Recognizing a Mixed Apolar and Charged Face on a Response Regulator

A protein surface that mixes greasy patches with charged side chains sets a binder two tasks at once. It must cover the apolar patches with well-fitted side chains, and it must place polar and charged groups where they find partners rather than like charges. The target here is a response regulator from Pedobacter glucosidilyticus, a member of a family of signaling proteins switched by phosphorylation of an aspartate. The binder is a small protein of 66 residues. Every structure and every outcome described below is computed, and none has been tested by experiment.

Target sequence: MSKENISNAIWIVEDDPDDRLMLKEAFKEFNYIKPLVFFEDGEKIIEILKKKRHKPRPNLILLDLNMPKINGRQVLAFIKEHEKTKNIPVVIFTTSRSEQEKTDSLKMGASDFITKPYKFNEMLKIAGDLIKSYG
Starting binder sequence: PPSSLFDALYGGFTEEEYRAYLQYLLQQAELFVEEYGDGDDDDDFIRAILDDFRWQAYMYYESRRQ

A model of the two together, with the target as the first chain:
């Protein structure tokens, strides 16, 4: 069914175009051909998730915490507080190395907390693990 | 996704397979718009998704041609 294909997408909330490109390149290396849906800010993904037409159901939301308008903690809280979205796995993917942010995110219901790597080889490992777990 | 396109990925993309993959992604974009669209004038977000899907299809085609 056509709605099943959208439900199998990975949604990525990332405001940095270089990070978006790095993710696209990493997924390509694993021959991941399902849609990757990018949201450049937290306001847009919340707007989309509030729609009542159909149940939003990606396989994974990959979420940066550090965004200028609505930060990722607000997005995570929204997802986990609402019945229609709370079961969507959310993995935090952010520059922070803070153990407090990691602990807080996991307590809020994030499935994992990943610090953005500096090197592409590390990005490849992360993409491979995400595909294996959620793809 | 069409199983023949996904199954043939490791054999490389012909021009015909590229066109099928692009059509698959554009169909996914249309379904996304139907599912989450606000109406006729929510164009910037929809255009960004369409451009991104065109780029994804091109990236796969280009990598398989080489």
């Amino acid at each position: 069914m056509s709605k099943e294909n959208i439900s199998n997408a990975i949604w990525i909330v990332e405001d940095d175009p270089d990070d978006r490109l790095m993710l696209k390149e990493a997924f390509k290396e694993f021959n991941y051909i399902k849609p990757l849906v990018f949201f450049e800010d937290g306001e847009k993904i919340i707007e989309i998730l509030k729609k009542k037409r159909h149940k939003p159901r990606p396989n994974l939301i990959l979420l940066d915490l550090n965004m200028p308008k609505i930060n990722g903690r607000q997005v995570l809280a929204f997802i986990k507080e609402h019945e229609k979205t709370k079961n969507i796995p959310v993995v935090i993917f952010t520059t922070s190395r803070s153990e407090q942010e990691k602990t807080d995110s996991l307590k809020m219901g994030a499935s994992d907390f990943i610090t953005k790597p500096y090197k592409f080889n590390e990005m490849l490992k992360i993409a491979g693990d995400l595909i294996k777990s959620y793809g | 996704p069409p199983s023949s396109l996904f199954d043939a990925l490791y054999g490389g993309f012909t021009e015909e397979e590229y066109r099928a993959y692009l059509q698959y992604l554009l169909q996914q974009a249309e379904l996304f718009v139907e599912e989450y669209g606000d109406g006729d004038d929510d164009d910037d977000f929809i255009r960004a998704i369409l451009d991104d899907f065109r780029w994804q299809a091109y990236m796969y085609y280009e990598s398989r041609r080489q």

The target site has an apolar strip, with Ile6, Trp11, Ile33, Pro35, Val37 and Ile48 among its members. Around it lie Lys24, Lys28, Lys44, Lys51 and Arg53, with Glu25 and Glu47 interspersed. The starting binder has no reliably predicted placement on this surface, so its contacts cannot be described at first. Each mutant below is compared with the working design, the best binder found up to that point.

The first mutant carries Asp38→Glu, in the loop between the binder's second and third helices. What Asp38 touches is unknown. When the mutation is applied, predicted contact with the target should weaken, and the working design stays as it was. The mutant's placement is also uncertain. Charge is conserved and only length changes, so the contacts offer no explanation.

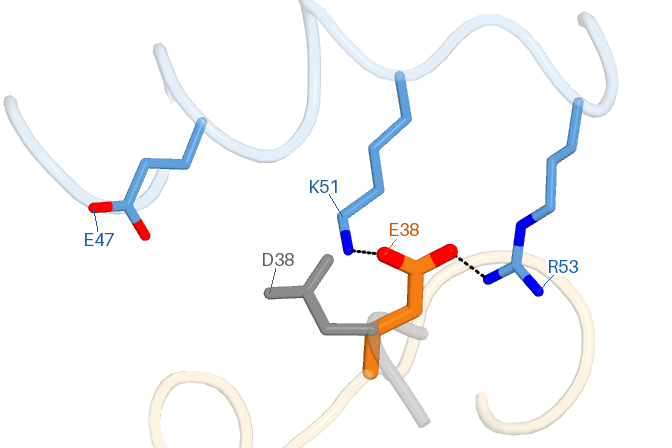
Asp38→Glu in the binder, with the old side chain gray, the new one orange, and target residues Glu47, Lys51 and Arg53 blue. In every panel, a dashed line is a polar contact in that particular model; some don't hold up in repeat predictions, and the text doesn't count them.

Next, the binder is changed by Phe6→Ile, in its first helix, again with no dependable view of the old contacts. What follows for predicted binding is impairment, and Phe6 is retained. The new pose is no clearer. The loss of an aromatic ring may matter, but no contact confirms it.

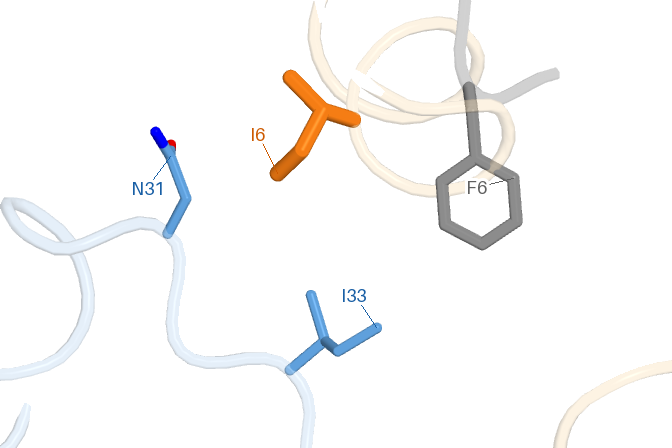
Phe6→Ile in the binder, with the old binder laid onto the new pose near target residues Asn31 and Ile33.

A third mutant carries Leu25→Met, in the second helix, where the old residue's contacts are likewise unresolved. With this mutation, the binder may well bind the target more avidly, according to the prediction, and Met25 enters the working design. The placement is now confident, and Met25 packs against the target's Pro35. A long, flexible, apolar side chain plausibly suits that proline.

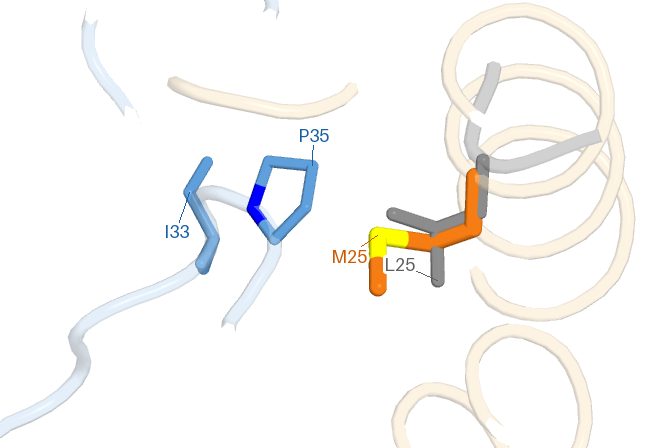
Leu25→Met in the binder, beside target residues Ile33 and Pro35.

Leu5→Val shortens a side chain in the first helix, one that packs on the target's Ile33. When it is applied, predicted contact with the target should strengthen overall, and Val5 is kept. Yet Val5 itself shows no steady contact with the target, so the local contacts do not explain the gain.

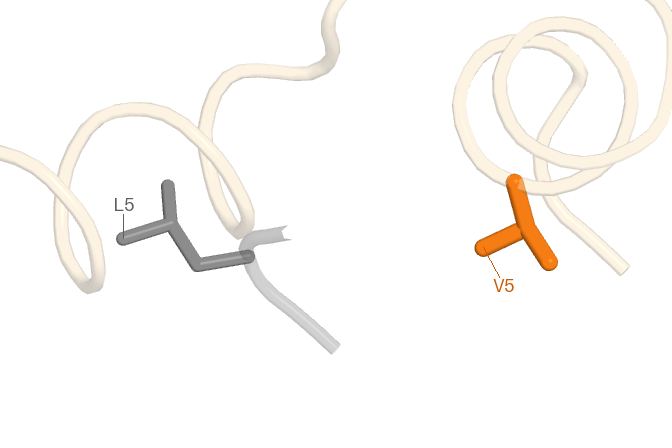
Leu5→Val in the binder, with the old binder laid onto the new pose and no target residue close enough to be drawn.

Four mutations come together in the next mutant: Met25→Ile, Gln28→Asn, Glu35→Arg and Phe53→Leu. In the working design, Met25 packs on Pro35. Gln28 also packs there, and its side chain hydrogen-bonds to the backbone of Ile6. Glu35 packs on Arg53, bonds to it through its own backbone, and reaches the backbone of His54 with its side chain. Phe53, in the third helix, packs on Pro35 and Val37. What follows for predicted binding is severe impairment, and all four are discarded. No reliable pose remains. Arginine at position 35 would put positive charge near Arg53, a likely penalty, but the shares of the four cannot be separated.

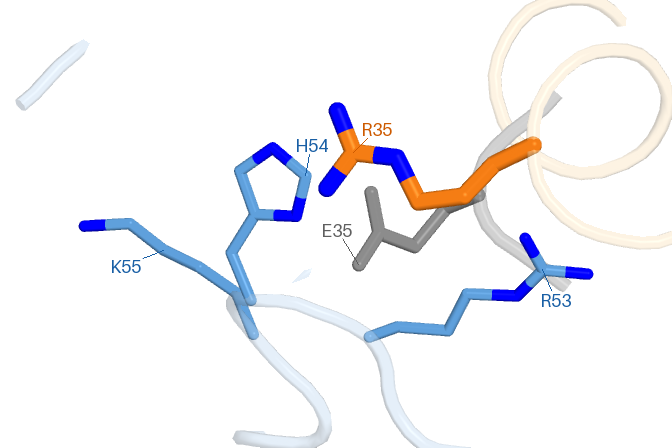
Glu35→Arg in the binder, laid onto the earlier design's pose near target residues Arg53, His54 and Lys55.

Gln56→Ala then tests a polar residue of the third helix. Gln56 packs on the target's Lys28 and Leu36, and its side chain hydrogen-bonds to the backbone of Leu36. With the mutation, the binder may well bind the target far less avidly, by prediction, so Gln56 stays. The pose is no longer dependable. Alanine cannot make that side-chain hydrogen bond, which probably contributes.

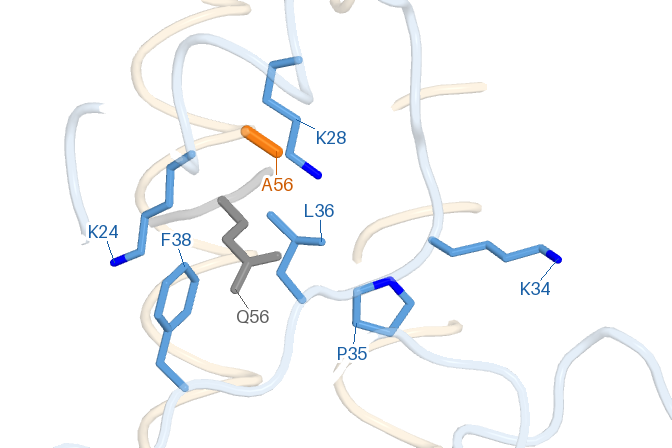
Gln56→Ala in the binder, laid onto the earlier design's pose near target residues Lys24, Lys28, Lys34, Pro35, Leu36 and Phe38.

Phe53→Glu now stands alone, replacing the ring that lies on Pro35 and Val37. When it is applied, predicted contact with the target should weaken greatly, and Phe53 remains. Confidence in the pose disappears. A negative charge is a poor substitute for an aromatic ring against apolar neighbors, which is the likely reason.

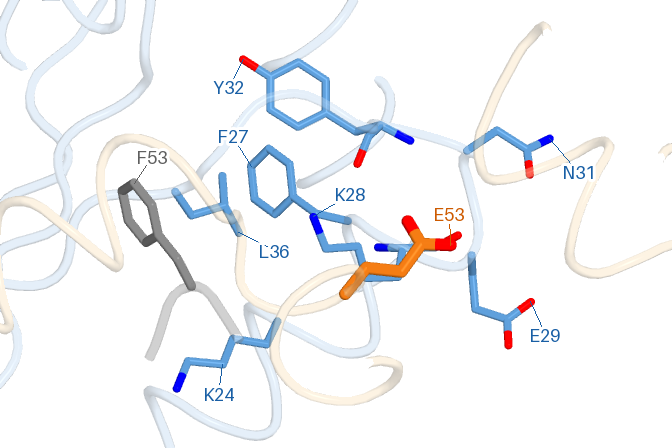
Phe53→Glu in the binder, laid onto the earlier design's pose near target residues Lys24, Phe27, Lys28, Glu29, Asn31, Tyr32 and Leu36.

In the loop after the second helix, the binder is changed by Gly37→Leu. Gly37 only grazes the target's Arg53. What follows for predicted binding is enhancement, and Leu37 joins the working design. It packs on Ile48, while Pro1 gains contact with Ile33 and Tyr36 with Ile6. Against this, Glu35 loses its hydrogen bond to the His54 backbone, and Asp42 now lies near the like-charged Glu47. The added apolar side chain, where glycine had none, probably accounts for the contact with Ile48.

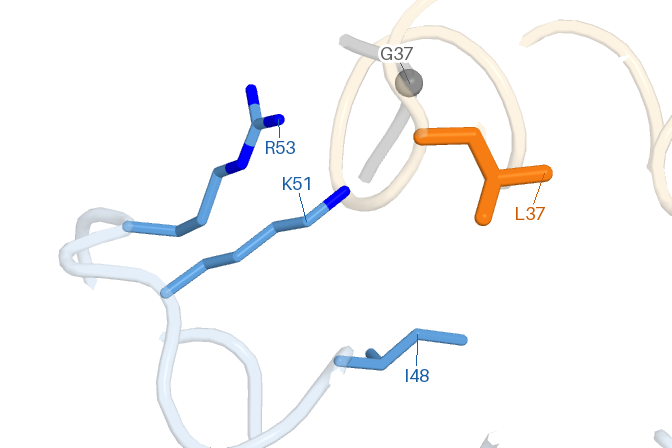
Gly37→Leu in the binder, beside target residues Ile48, Lys51 and Arg53.

Arg64→Lys keeps a positive charge in the third helix. The arginine's side chain hydrogen-bonds to the backbone of Lys28 and to Asn31. With the mutation, the binder may well bind the target just as before, by prediction, and the working design keeps Arg64. Lysine retains the bond to Asn31 but not the one to Lys28, a loss that appears to be tolerated.

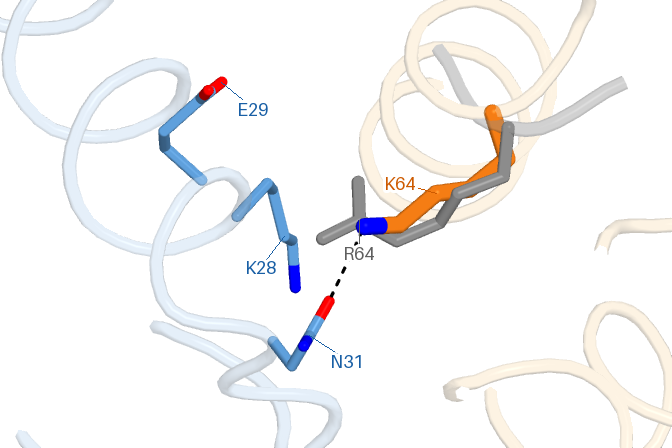
Arg64→Lys in the binder, beside target residues Lys28, Glu29 and Asn31.

Phe53→Tyr adds only a hydroxyl group to a ring that now packs on Ile6, Pro35 and Val37. When it is applied, predicted contact with the target should weaken, and Phe53 is retained. Tyr53 keeps Pro35 but loses Ile6 and Val37. The extra polar group is probably unwelcome in so apolar a setting.

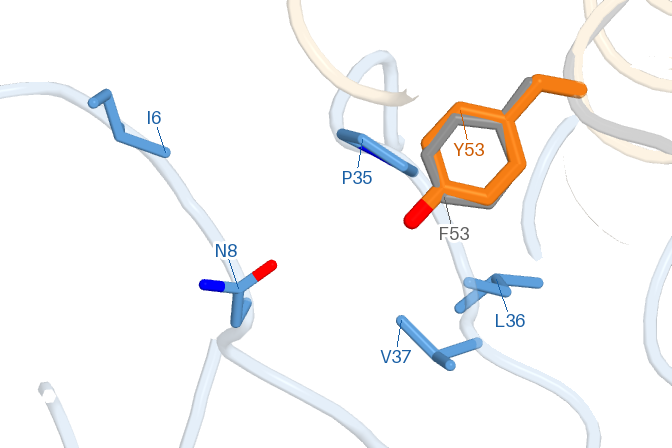
Phe53→Tyr in the binder, beside target residues Ile6, Asn8, Pro35, Leu36 and Val37.

Near the start of the chain, the binder is changed by Pro2→Leu. Pro2 has no steady contact with the target. What follows for predicted binding is no net effect, and the mutation is not adopted. Leu2 finds no steady contact either, and neighboring Pro1 loses its packing on Ile33, apparently at little cost.

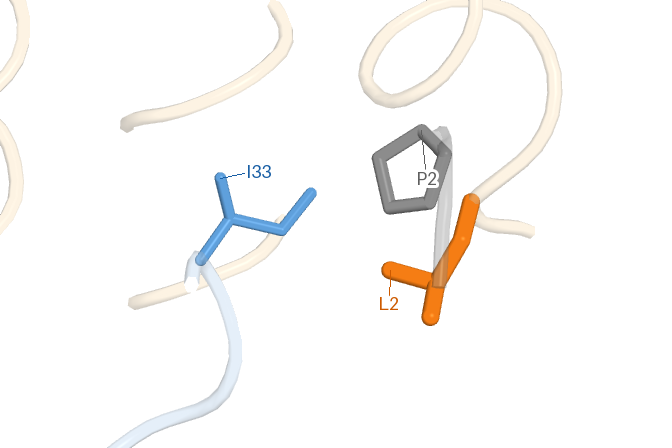
Pro2→Leu in the binder, with target residue Ile33.

Another mutant combines Phe32→Tyr, Glu35→Gln, Tyr36→Lys and Phe53→His. Phe32, in the second helix, packs on Ile6, Trp11 and Val37. Glu35 makes only slight contact with Ile6 and Arg53. Tyr36 packs on Ile6, Trp11, Ile48 and Pro56, with a backbone hydrogen bond to Lys51, and Phe53 keeps its three apolar partners. With these mutations, the binder may well bind the target far less avidly, by prediction, and none is carried forward. The pose becomes unreliable. The set makes an apolar contact region more polar, a reasonable cause, though no single change can be blamed.

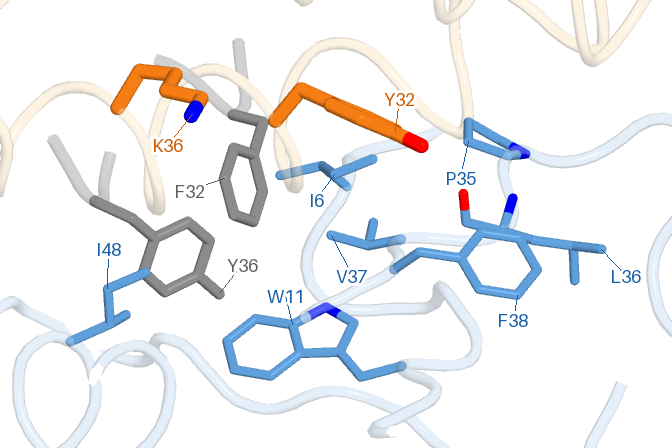
Tyr36→Lys and Phe32→Tyr in the binder, laid onto the earlier design's pose near target residues Ile6, Trp11, Pro35, Leu36, Val37, Phe38 and Ile48.

Tyr36→Val examines that position alone, removing the ring with all the contacts just described. When it is applied, predicted contact with the target should persist essentially unchanged in strength, and Tyr36 is kept. Val36 packs only on Trp11. Elsewhere, Leu9 gains Ile33 and Asp41 forms a salt bridge with Lys44, though close to Glu47, while Asp42 loses its salt bridge with Lys51 and its proximity to Glu47. These exchanges may offset the lost packing.

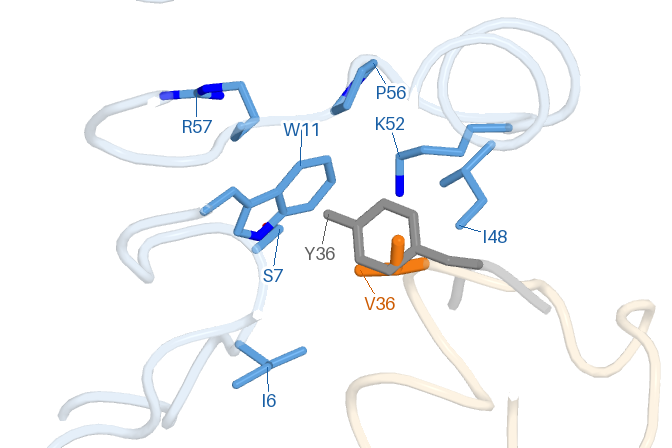
Tyr36→Val in the binder, beside target residues Ile6, Ser7, Trp11, Ile48, Lys52, Pro56 and Arg57.

The next mutant joins Phe6→Glu, Leu31→Glu, Leu50→Arg and Tyr60→Met. Phe6 packs on Ile33, Leu31 brushes Glu4, and Leu50 has no steady contact. Tyr60, in the third helix, packs on Asn31 and Ile33 and hydrogen-bonds to Asn31. What follows for predicted binding is enhancement, and all four enter the working design. Met60 packs on Lys28, Asn31 and Ile33, Glu31 packs on Ile6, and Leu9 gains Ile33. Glu6 merely grazes Ile33, Arg50 still lacks steady contact, and Tyr36 loses Ile6. Met60's broader packing may help, but the gain belongs to the group.

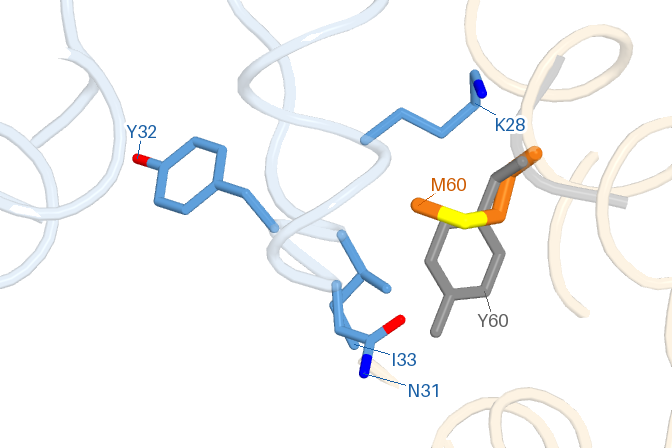
Tyr60→Met in the binder, beside target residues Lys28, Asn31, Tyr32 and Ile33.

Tyr21→Val, Gln28→Trp, Phe32→Met and Trp55→Asp are then made together. Tyr21 packs on Ile33 and its side chain hydrogen-bonds to that residue's backbone. Gln28 packs on Pro35, Phe32 on Ile6, Trp11 and Val37, and Trp55 just reaches Lys24. With these mutations, the binder may well bind the target far less avidly, by prediction, and the working design is unchanged. Trp28 touches many residues, including Ile6, Ala9 and Pro35, but Val21 barely meets Ile33, Met32 packs only on Val37 and Phe39, and Asp55 has no steady contact. Pro1 loses Ile33, Met59 loses Leu21, and Tyr24 trades Pro35 for Ile33. Broad contact by one large ring evidently does not offset the combined changes.

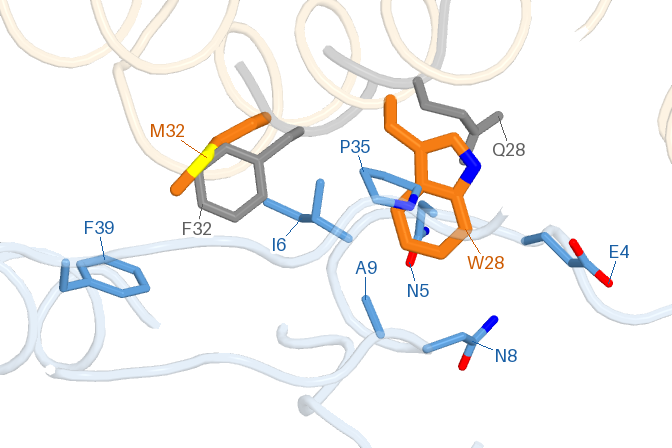
Gln28→Trp and Phe32→Met in the binder, beside target residues Glu4, Asn5, Ile6, Asn8, Ala9, Pro35 and Phe39.

Leu22→Asn alters a second-helix residue with no steady contact with the target. When it is applied, predicted contact with the target should weaken, and Leu22 stays. Asn22 makes no steady contact either, but Val5 loses Ile33 and Tyr24 loses Pro35. The polar replacement may disturb how neighboring residues are held, though the contacts cannot prove it.

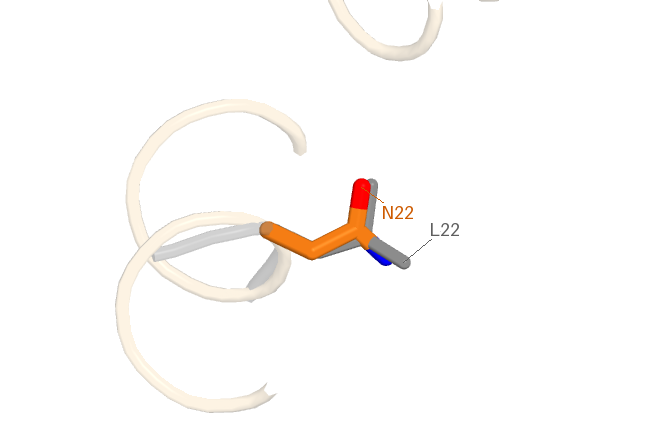
Leu22→Asn in the binder, with no target residue close enough to be drawn.

The binder is also changed by Glu6→Asn, Leu9→Ile, Phe32→Met and Met59→Arg. Glu6 grazes Ile33, Leu9 packs on Asn31 and Ile33, and Phe32 packs on Ile6, Trp11 and Val37. Met59, in the third helix, packs on Leu21, Lys24, Glu25 and Lys28. What follows for predicted binding is impairment, and the set is rejected. Asn6 and Ile9 keep their predecessors' contacts, while Met32 loses Ile6. Arg59 forms a salt bridge with Glu25 but sits near the like-charged Lys28, a possible cost. Tyr36 exchanges packing on Pro56 for a hydrogen bond to its backbone, and Met60 loses Ile33. The joint result cannot be divided among the four.

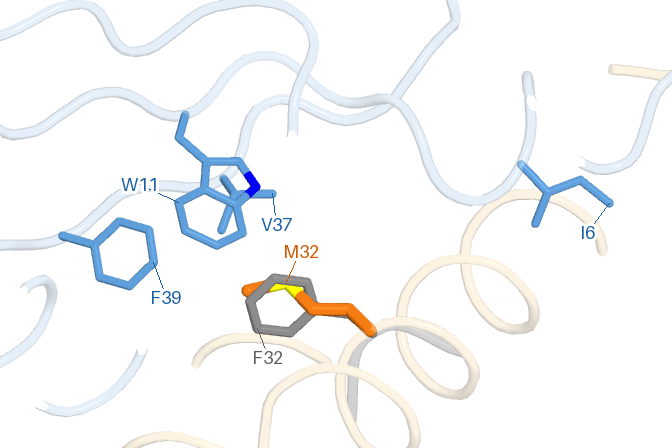
Phe32→Met in the binder, beside target residues Ile6, Trp11, Val37 and Phe39.

The best design overall is therefore the one carrying Leu5→Val, Phe6→Glu, Leu25→Met, Leu31→Glu, Gly37→Leu, Leu50→Arg and Tyr60→Met. It is predicted to be far better than the starting binder, with a confident interface.

Final binder sequence: PPSSVEDALYGGFTEEEYRAYLQYMLQQAEEFVEEYLDGDDDDDFIRAIRDDFRWQAYMMYESRRQ

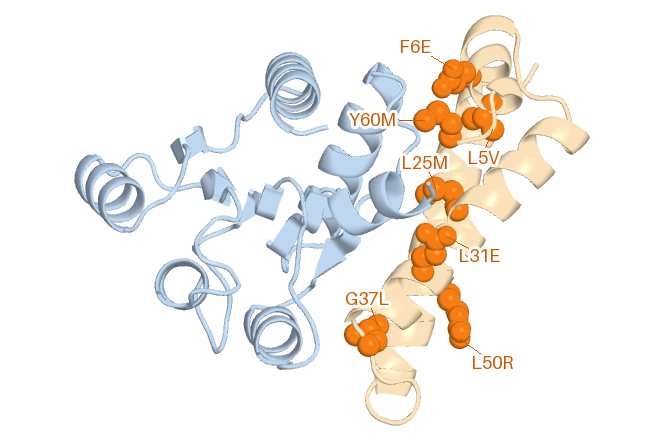
The whole final complex, with the target pale blue, the binder pale orange, and the side chains that differ from the start shown as orange spheres.

What this target wants, so far as the predictions show, is an apolar core with selective polar contacts around it. Binder position 53 is the clearest case: phenylalanine is favored against Ile6, Pro35 and Val37, while glutamate and even tyrosine alone are disfavored. Phe32 serves the same region, but its replacements were tried only in groups, so its importance is less certain. Methionine at position 25 is favored over leucine and meets Pro35, and leucine at position 37 is favored over glycine and meets Ile48. Met60 covers Lys28, Asn31 and Ile33, but its benefit is not isolated from that of its companions.

Among polar positions, Gln56 should be kept for its hydrogen bond to the Leu36 backbone, since alanine is strongly disfavored. Asp42 and Asp52 form salt bridges with target lysines in the final model, though neither was varied. Positions 36 and 64 are more forgiving, as valine and lysine respectively are predicted to do about as well. The predictions favor avoiding charge at position 53 and asparagine at position 22, even though Leu22 does not touch the target. Positive charge near Arg53 or Lys28 is a reasonable concern, but one that rests only on grouped mutations.